Minibinder design against a DUF2268 putative zinc protease

The binder covers a largely hydrophobic, helical surface on the DUF2268 domain-containing putative Zn-dependent protease of Ruminococcus gnavus, along with the edge of the target's N-terminal strand. All structures here are computed, and every binding call is a prediction from a modelled interface, not a measurement.

Target sequence: MIYKWPNEYTLSHLHVALAHETNHNVRFQFIKWKNDITLGEMIVNEGLAENFATFLYGEDKAGPWVTKTDIETLNEYIKPIIRDGLNVQGLENLNAYLYGDEMAALQNYPQVGLPYCSGYACGYHLIKHYLQKTGKNIVEATLLPAKEILDATEDFWNE

Starting 75-residue minibinder: MKEEKEFEATKENLDEFVEEAKEAFKEFGLDKLLEPIVEIFRRADPDDFTLKVKREEYEDEDGERVYSLSLNVYR

Predicted starting complex, target first:
């Protein structure tokens, strides 16, 4: 994994994004990526990466995919749709669940009724819930199979 | 002129690796990455791994200074 800056010392805004991506790269040395990855596995991976970044730099550094989604919309609208889709596979089918219908429509992928970056917002809160519930830290959780996290957080979907 | 610094972790030097590599990454806010990464590797305790940090500085063909930071993570 290589990070390059185009001729600048102070691209400090990139460090949060790089922390997110670094978590993916480290995790995937121990948890193998599969071409048949499910939505559930994908939101766990994204939630771990975002919680890793906010662990390092603060929750105020969470991306717009988290901050634009209010908790009421997450609990009442987004969670039921994502819960019903947890076993969906195929990157074209995951697109709307992760990025929302507007992005999926621009790429002619199927739509599922979700707003901007719903899967990323859901994943962030799922992992935050897991860490709070279990007392584990993000370092420990990064090594866990997605199934273990999903099995431990069935209550998340009923909030 | 190309300048470069490189740090590579072993199971025996993980703490020293973090302390030595931090300075190379500090001005970019990336020094905070190293301790949690090392702790992940310490907890996973793989039989073999590569964890290497490299910083390069050079001037490109247009006279602009370029900084290259790499983190190589494999097991």

In the starting model, the binder's second helix lays Leu30, Leu33, Ile37, Ile40 and Ala44 along a path running from target His15 and Leu18, past Thr22 and Val26, to Phe30 and Leu143. The binder's third strand pairs with the backbone of target Met1 and Tyr3. Each design is made from, and compared with, the parent sequence, meaning the best design so far.

The design with Glu64→Asn and Leu71→Ile roughly matches the parent sequence in predicted binding and is not kept. Both edits lie on the third strand. Ile71 gives up a backbone hydrogen bond to target Met1 and rests against Thr22, while Asn64 only grazes target Pro6. Binder Leu69 also reaches target Leu18, so added packing may offset the lost strand pairing.

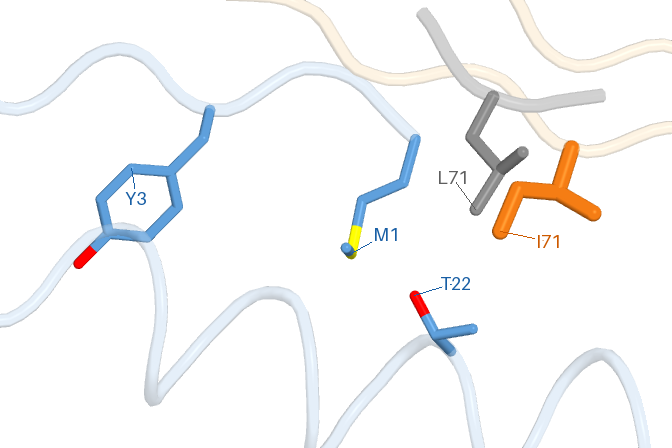
Leu71→Ile with target Met1, Tyr3 and Thr22, showing the old side chain in gray, the new one in orange and target residues in blue. The close-ups each come from a single predicted structure, whose polar contacts are dashed; a bond that most other predictions lack is treated as absent in the text.

Should the binder carry Ala44→Ile and Arg55→Lys, its affinity is predicted to fall sharply, so both edits are dropped. Ala44, on the second helix, fits against target Phe30 and Leu143, whereas isoleucine keeps only Phe30. Position 55, on the second strand, has no stable contact either way. The likelier cause is a bulky, branched residue crowding a spot suited to a methyl group. Far along the interface, binder Gly29 also switches its backbone hydrogen bond from target Tyr57 to His15.

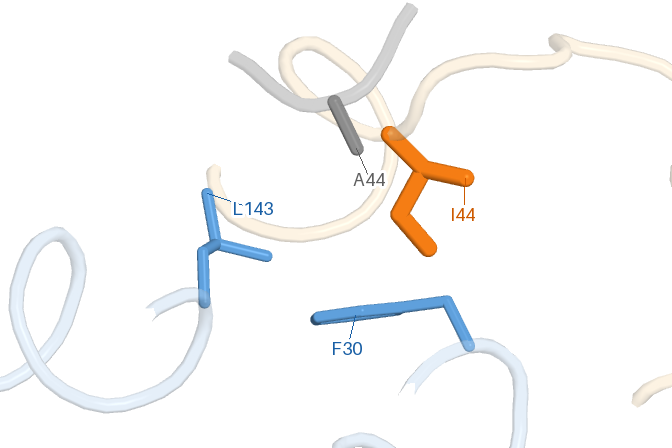
Ala44→Ile with target Phe30 and Leu143.

The predicted binding call for Gly29→Leu with Leu30→Ser is a large loss, and the parent sequence stands. Gly29, in the loop before the second helix, hydrogen-bonds to target Tyr57, but leucine there merely brushes Leu18. Binder Leu30 nestles against target Trp5, His15 and Leu18, and the small, polar serine holds none of them. Losing either the hydrophobic cover or glycine's backbone freedom could be responsible.

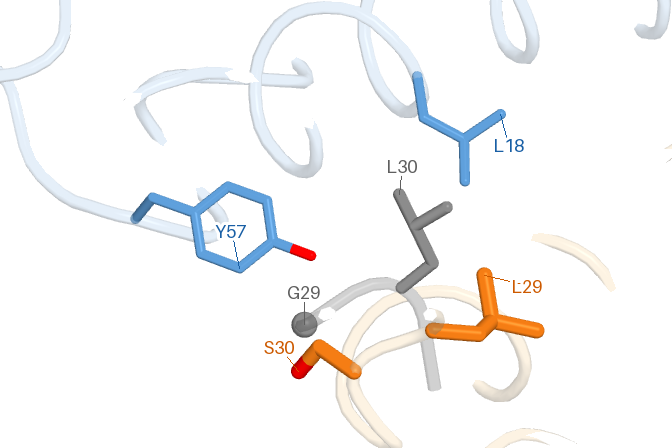
Gly29→Leu and Leu30→Ser with target Leu18 and Tyr57, the old binder overlaid on the new pose.

With Arg43→Lys and Glu64→Gln, the design is about level with the parent sequence in modelled binding and is set aside. On the second helix, Arg43 forms a salt bridge with target Glu140. Lysine keeps the positive charge and lies against target Val139 and Glu140 without that bridge, which suggests the bridge is dispensable. Position 64 stays out of steady contact.

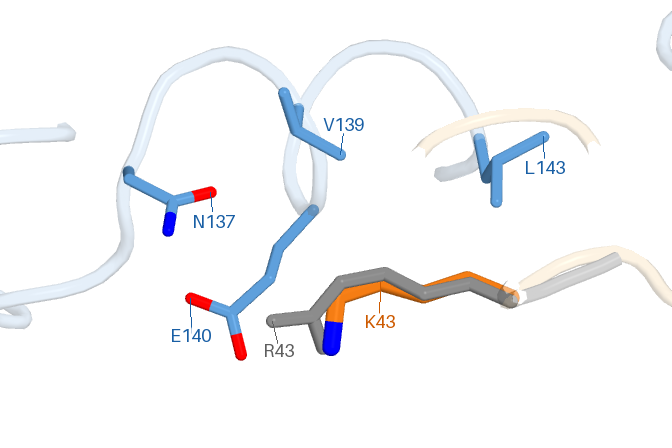
Arg43→Lys with target Asn137, Val139, Glu140 and Leu143.

Should the binder carry Phe28→Leu and Leu71→Ile, its affinity is expected to hold about steady, and the parent sequence is unchanged. On the first helix, Phe28 leans on target Trp5, while the smaller leucine only skims Leu14 and His15. Ile71 again trades target Met1 for Thr22, now adding a backbone hydrogen bond to Asn25. These gains and losses may cancel.

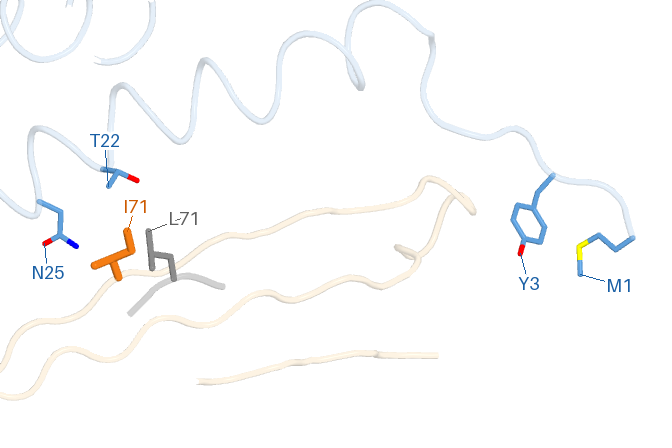
Leu71→Ile with target Met1, Tyr3, Thr22 and Asn25.

The computed binding call for Pro36→Thr with Leu69→Val is a gain, and this design becomes the parent sequence. Thr36 meets target Phe52 and Leu56 just as proline does, and Val69 keeps the backbone pairing with target Tyr3. Elsewhere, binder Leu33, Phe41 and Arg43 pick up target Leu18, Val26 and Leu143 respectively, while binder Lys32 leaves Tyr57. Replacing a rigid proline may let the second helix settle more closely, and valine suits a strand, but neither edit is tested alone.

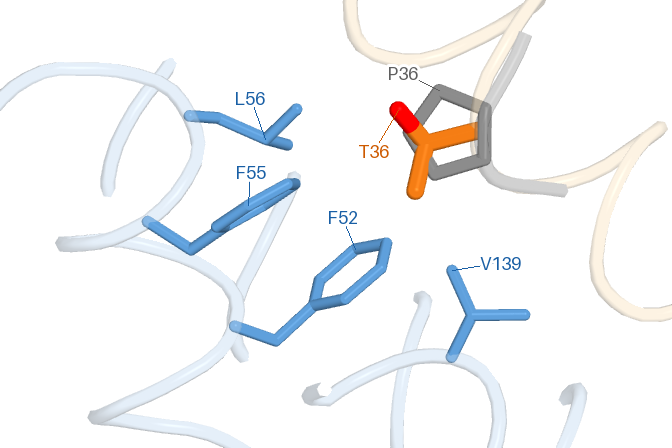
Pro36→Thr with target Phe52, Phe55, Leu56 and Val139.

The design with Leu30→Val and Asn72→Val is predicted to underperform the new parent sequence by a wide margin and is discarded. In this parent, Leu30 lightly touches target His15, Leu18 and Tyr57, whereas valine sits on His15 alone. On the third strand, position 72 loses a faint contact with target Met1. Binder Gly29 loses its bond to target Tyr57, and binder Phe28 and Tyr67 both come off target Leu11. Valine, shorter and less suited to a helix, may unsettle this end of the interface, though the strand edit could contribute.

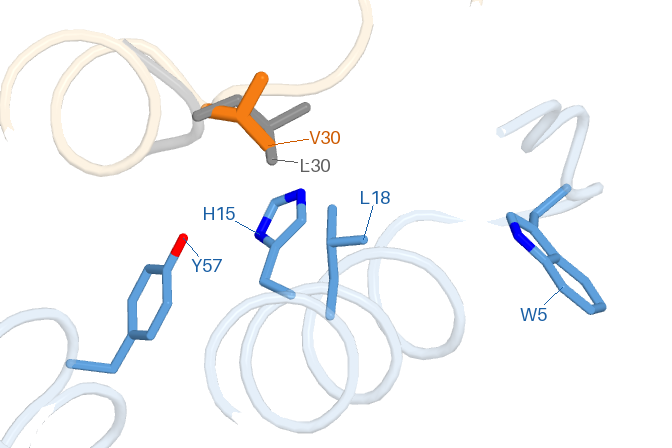
Leu30→Val with target Trp5, His15, Leu18 and Tyr57.

Should the binder carry Pro46→His and Arg65→Phe, its modelled affinity falls, so neither is kept. Phe65, on the third strand, turns glancing contacts with target Trp5 and Pro6 into firm ones and pairs with the Trp5 backbone. His46 stays on target Phe30, but binder Val73 and Arg75 lose their backbone hydrogen bonds to target Gln29. The loop proline may help organize that end of the site, where the losses seem to outweigh the new aromatic packing.

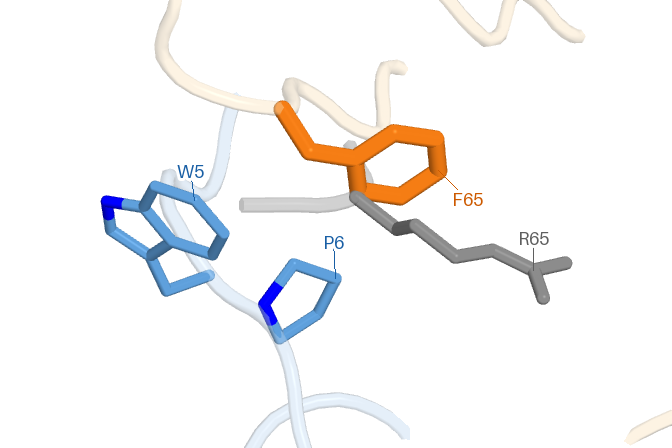
Arg65→Phe with target Trp5 and Pro6.

The predicted call for Val73→Leu with Tyr74→Arg, both on the third strand, is essentially no change, and the parent sequence stays. The longer Leu73 spreads across target Asn25, Val26 and Gln29 but lacks valine's backbone hydrogen bond to Gln29, and binder Leu71 slips off target Thr22. Position 74 only grazes Gln29 with either residue. The result looks like an even exchange.

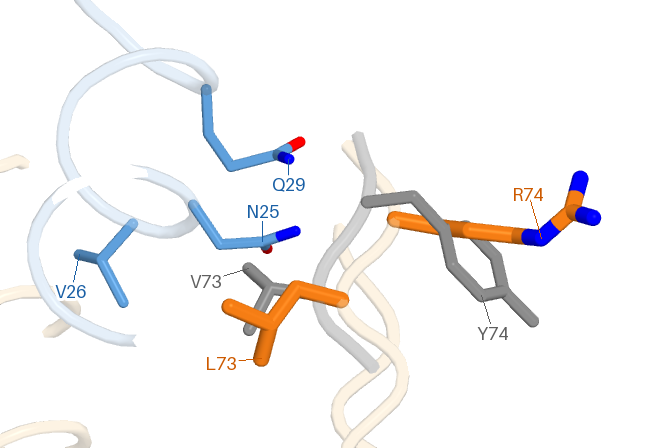
Val73→Leu and Tyr74→Arg with target Asn25, Val26 and Gln29.

Carrying Ile37→Val and Tyr74→Ile, the design roughly equals the parent sequence in computed binding and is not adopted. One carbon shorter, Val37 keeps target Val26 but no longer reaches Thr22, and Ile74 has no lasting contact. The backbone bonds from binder Val73 and Arg75 to target Gln29 vanish here too, so their loss alone probably does not explain the predicted drop with His46 and Phe65.

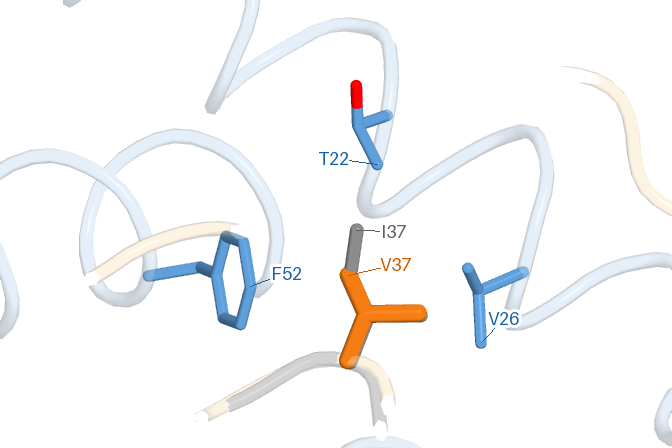
Ile37→Val with target Thr22, Val26 and Phe52.

Should the binder carry Lys32→Leu and Ile37→Thr, its predicted affinity stays about the same, and both second-helix edits are left behind. Lys32 only brushes target Leu56, while leucine settles against the ring of Tyr57. The smaller, more polar Thr37 retains just light contact with target Thr22, Val26 and Phe52. Either position 37 is forgiving, as the valine design also suggests, or Leu32 compensates.

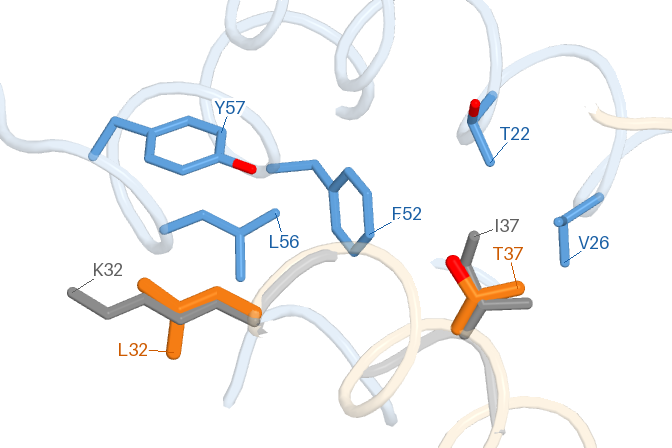
Ile37→Thr and Lys32→Leu with target Thr22, Val26, Phe52, Leu56 and Tyr57.

The modelled binding call for Arg43→His with Tyr67→Val is no clear change, so the parent sequence remains. His43 keeps target Leu143 but lets go of Glu140. On the third strand, Tyr67 pairs with the backbone of target Trp5 and lies against Trp5 and Leu11, whereas valine only skims Tyr3, Lys4 and Trp5. Binder Leu30 closes onto target Leu18, but the contacts do not fully explain why the losses cost so little.

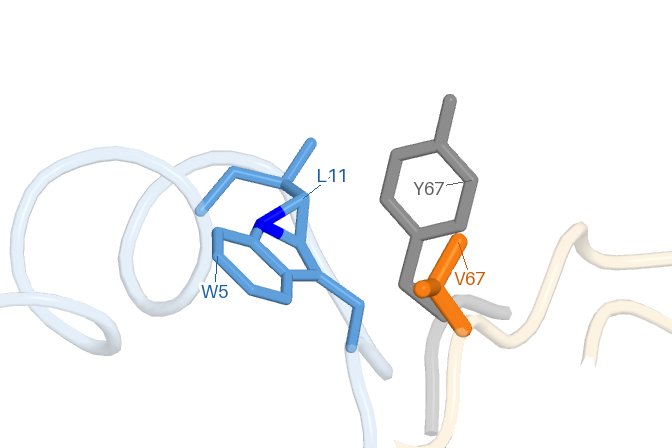
Tyr67→Val with target Trp5 and Leu11.

The design with Ala44→Pro and Tyr67→Trp falls far below the parent sequence in predicted binding and is dropped. Trp67 preserves the backbone bond to target Trp5 and the contact with Leu11. Pro44, however, loses both target Phe30 and Leu143, and binder Glu39, Ile40 and Arg43 part from target Val139, Thr142 and Glu140 respectively. Proline lacks the amide hydrogen a helix needs, so distortion of the second helix is the likelier cause.

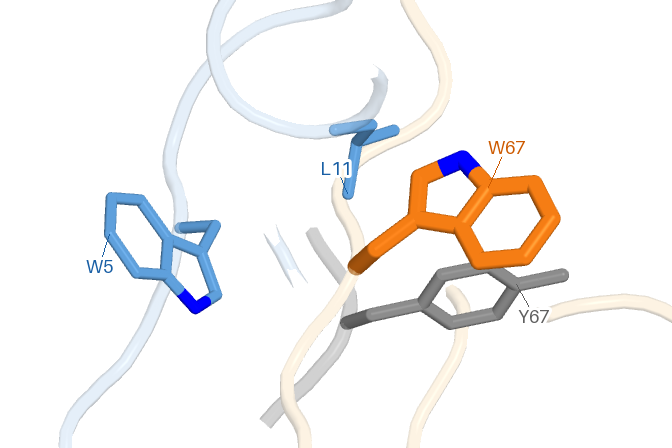
Tyr67→Trp with target Trp5 and Leu11.

Should the binder carry Tyr58→Arg and Glu64→His, its affinity is expected to change little, and neither edit is retained. On the second strand, position 58 gives up a slight touch on target Lys4, and position 64 again finds no steady partner. Binder Tyr67 also leaves target Leu11. Both edited sites appear peripheral.

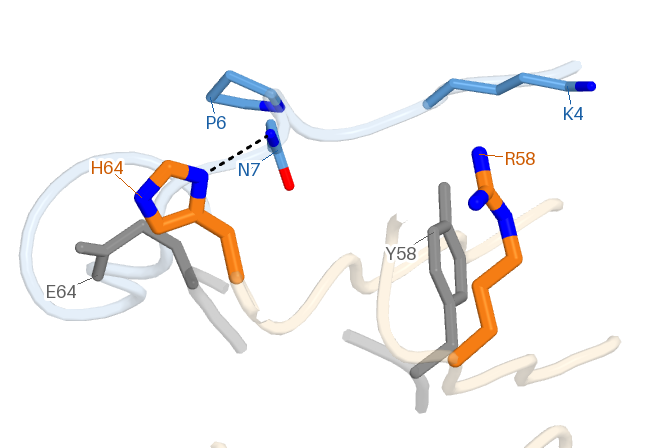
Glu64→His and Tyr58→Arg with target Lys4, Pro6 and Asn7.

The computed call for Arg43→Ala with Val69→Arg is a loss in binding, and the parent sequence is kept. Arg43 lies along target Glu140 and Leu143, while alanine scarcely reaches Val139 and Leu143. Arg69 pairs with the backbone of target Met1 instead of Tyr3, and binder Tyr67 loses target Leu11. The cost could come from shortening residue 43, from putting a long, charged side chain near hydrophobic target surface, or from both.

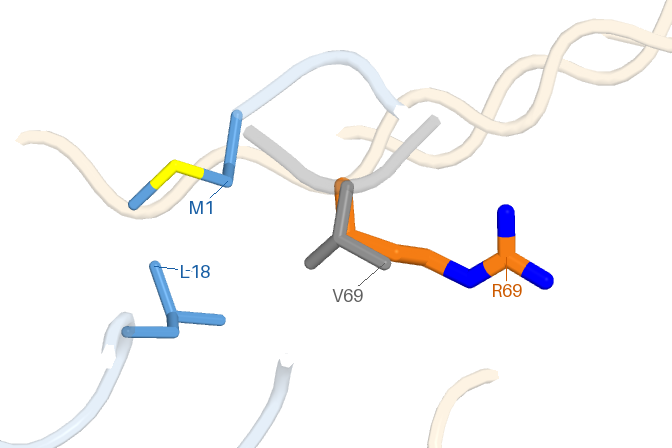
Val69→Arg with target Met1 and Leu18.

With Phe28→Leu and Ser68→Glu, the design outperforms the parent sequence in predicted binding and replaces it. In the parent, Phe28 rests on target Leu11 and Ser12 and makes a backbone hydrogen bond to His15, while leucine only grazes Leu11 and His15. On the third strand, Ser68 brushes target Ile2 and Tyr3, and glutamate brushes just Ile2. Binder Leu30 sits more firmly on target Leu18, but the contacts otherwise offer little explanation. Phe28→Leu is neutral alongside Leu71→Ile in the starting sequence, so the gain cannot be assigned to it alone.

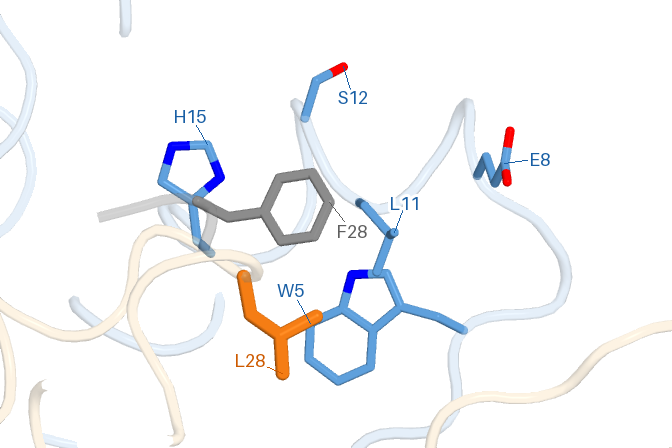
Phe28→Leu with target Trp5, Glu8, Leu11, Ser12 and His15.

The best design overall carries Phe28→Leu, Pro36→Thr, Ser68→Glu and Leu69→Val. It is predicted to bind better than the start, and its interface is modelled with confidence.

Final sequence: MKEEKEFEATKENLDEFVEEAKEAFKELGLDKLLETIVEIFRRADPDDFTLKVKREEYEDEDGERVYEVSLNVYR

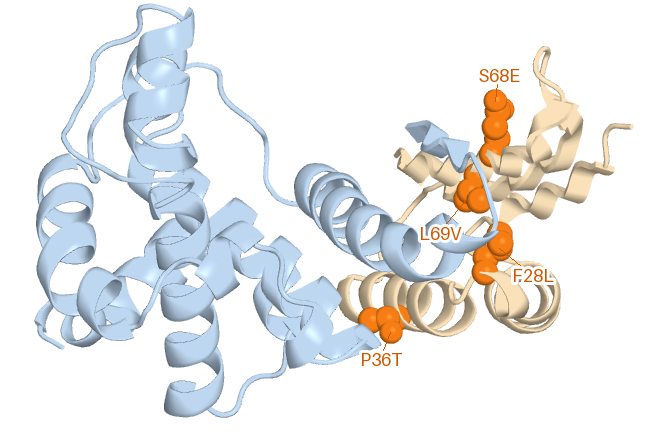
The whole final complex, with the target in pale blue, the binder in pale orange and side chains that differ from the start as orange spheres.

The predictions favor a binder whose second helix presents a continuous hydrophobic face. Binder Leu33 covers target Leu18, Ala19, Thr22, Phe52 and Leu56, binder Ile40 covers Val26, Phe52, Val139 and Leu143, and binder Phe41 covers Val26 and Phe30, although no edit tests these three. At one end, the favored residues are Gly29, bonded to target Tyr57, and Leu30, against His15 and Leu18. At the other, they are a small Ala44 and the loop's Pro46, both against target Phe30. Between them, threonine at 36 is favored together with valine at 69, position 37 tolerates smaller branched residues, and position 43 accepts arginine, lysine or histidine.

Beside the helix, binder Leu71 meets target Thr22 and binder Val73 and Arg75 hold Gln29, but this strand tolerates many edits, and extra contacts there do not reliably improve predicted binding. Leucine at 28 is favored together with glutamate at 68. Since all edits come in pairs, the warnings are inferences: the predictions argue most strongly against bulk or proline at 44 and against replacing Gly29 or shortening Leu30, and less strongly against His46 with Phe65 or Ala43 with Arg69.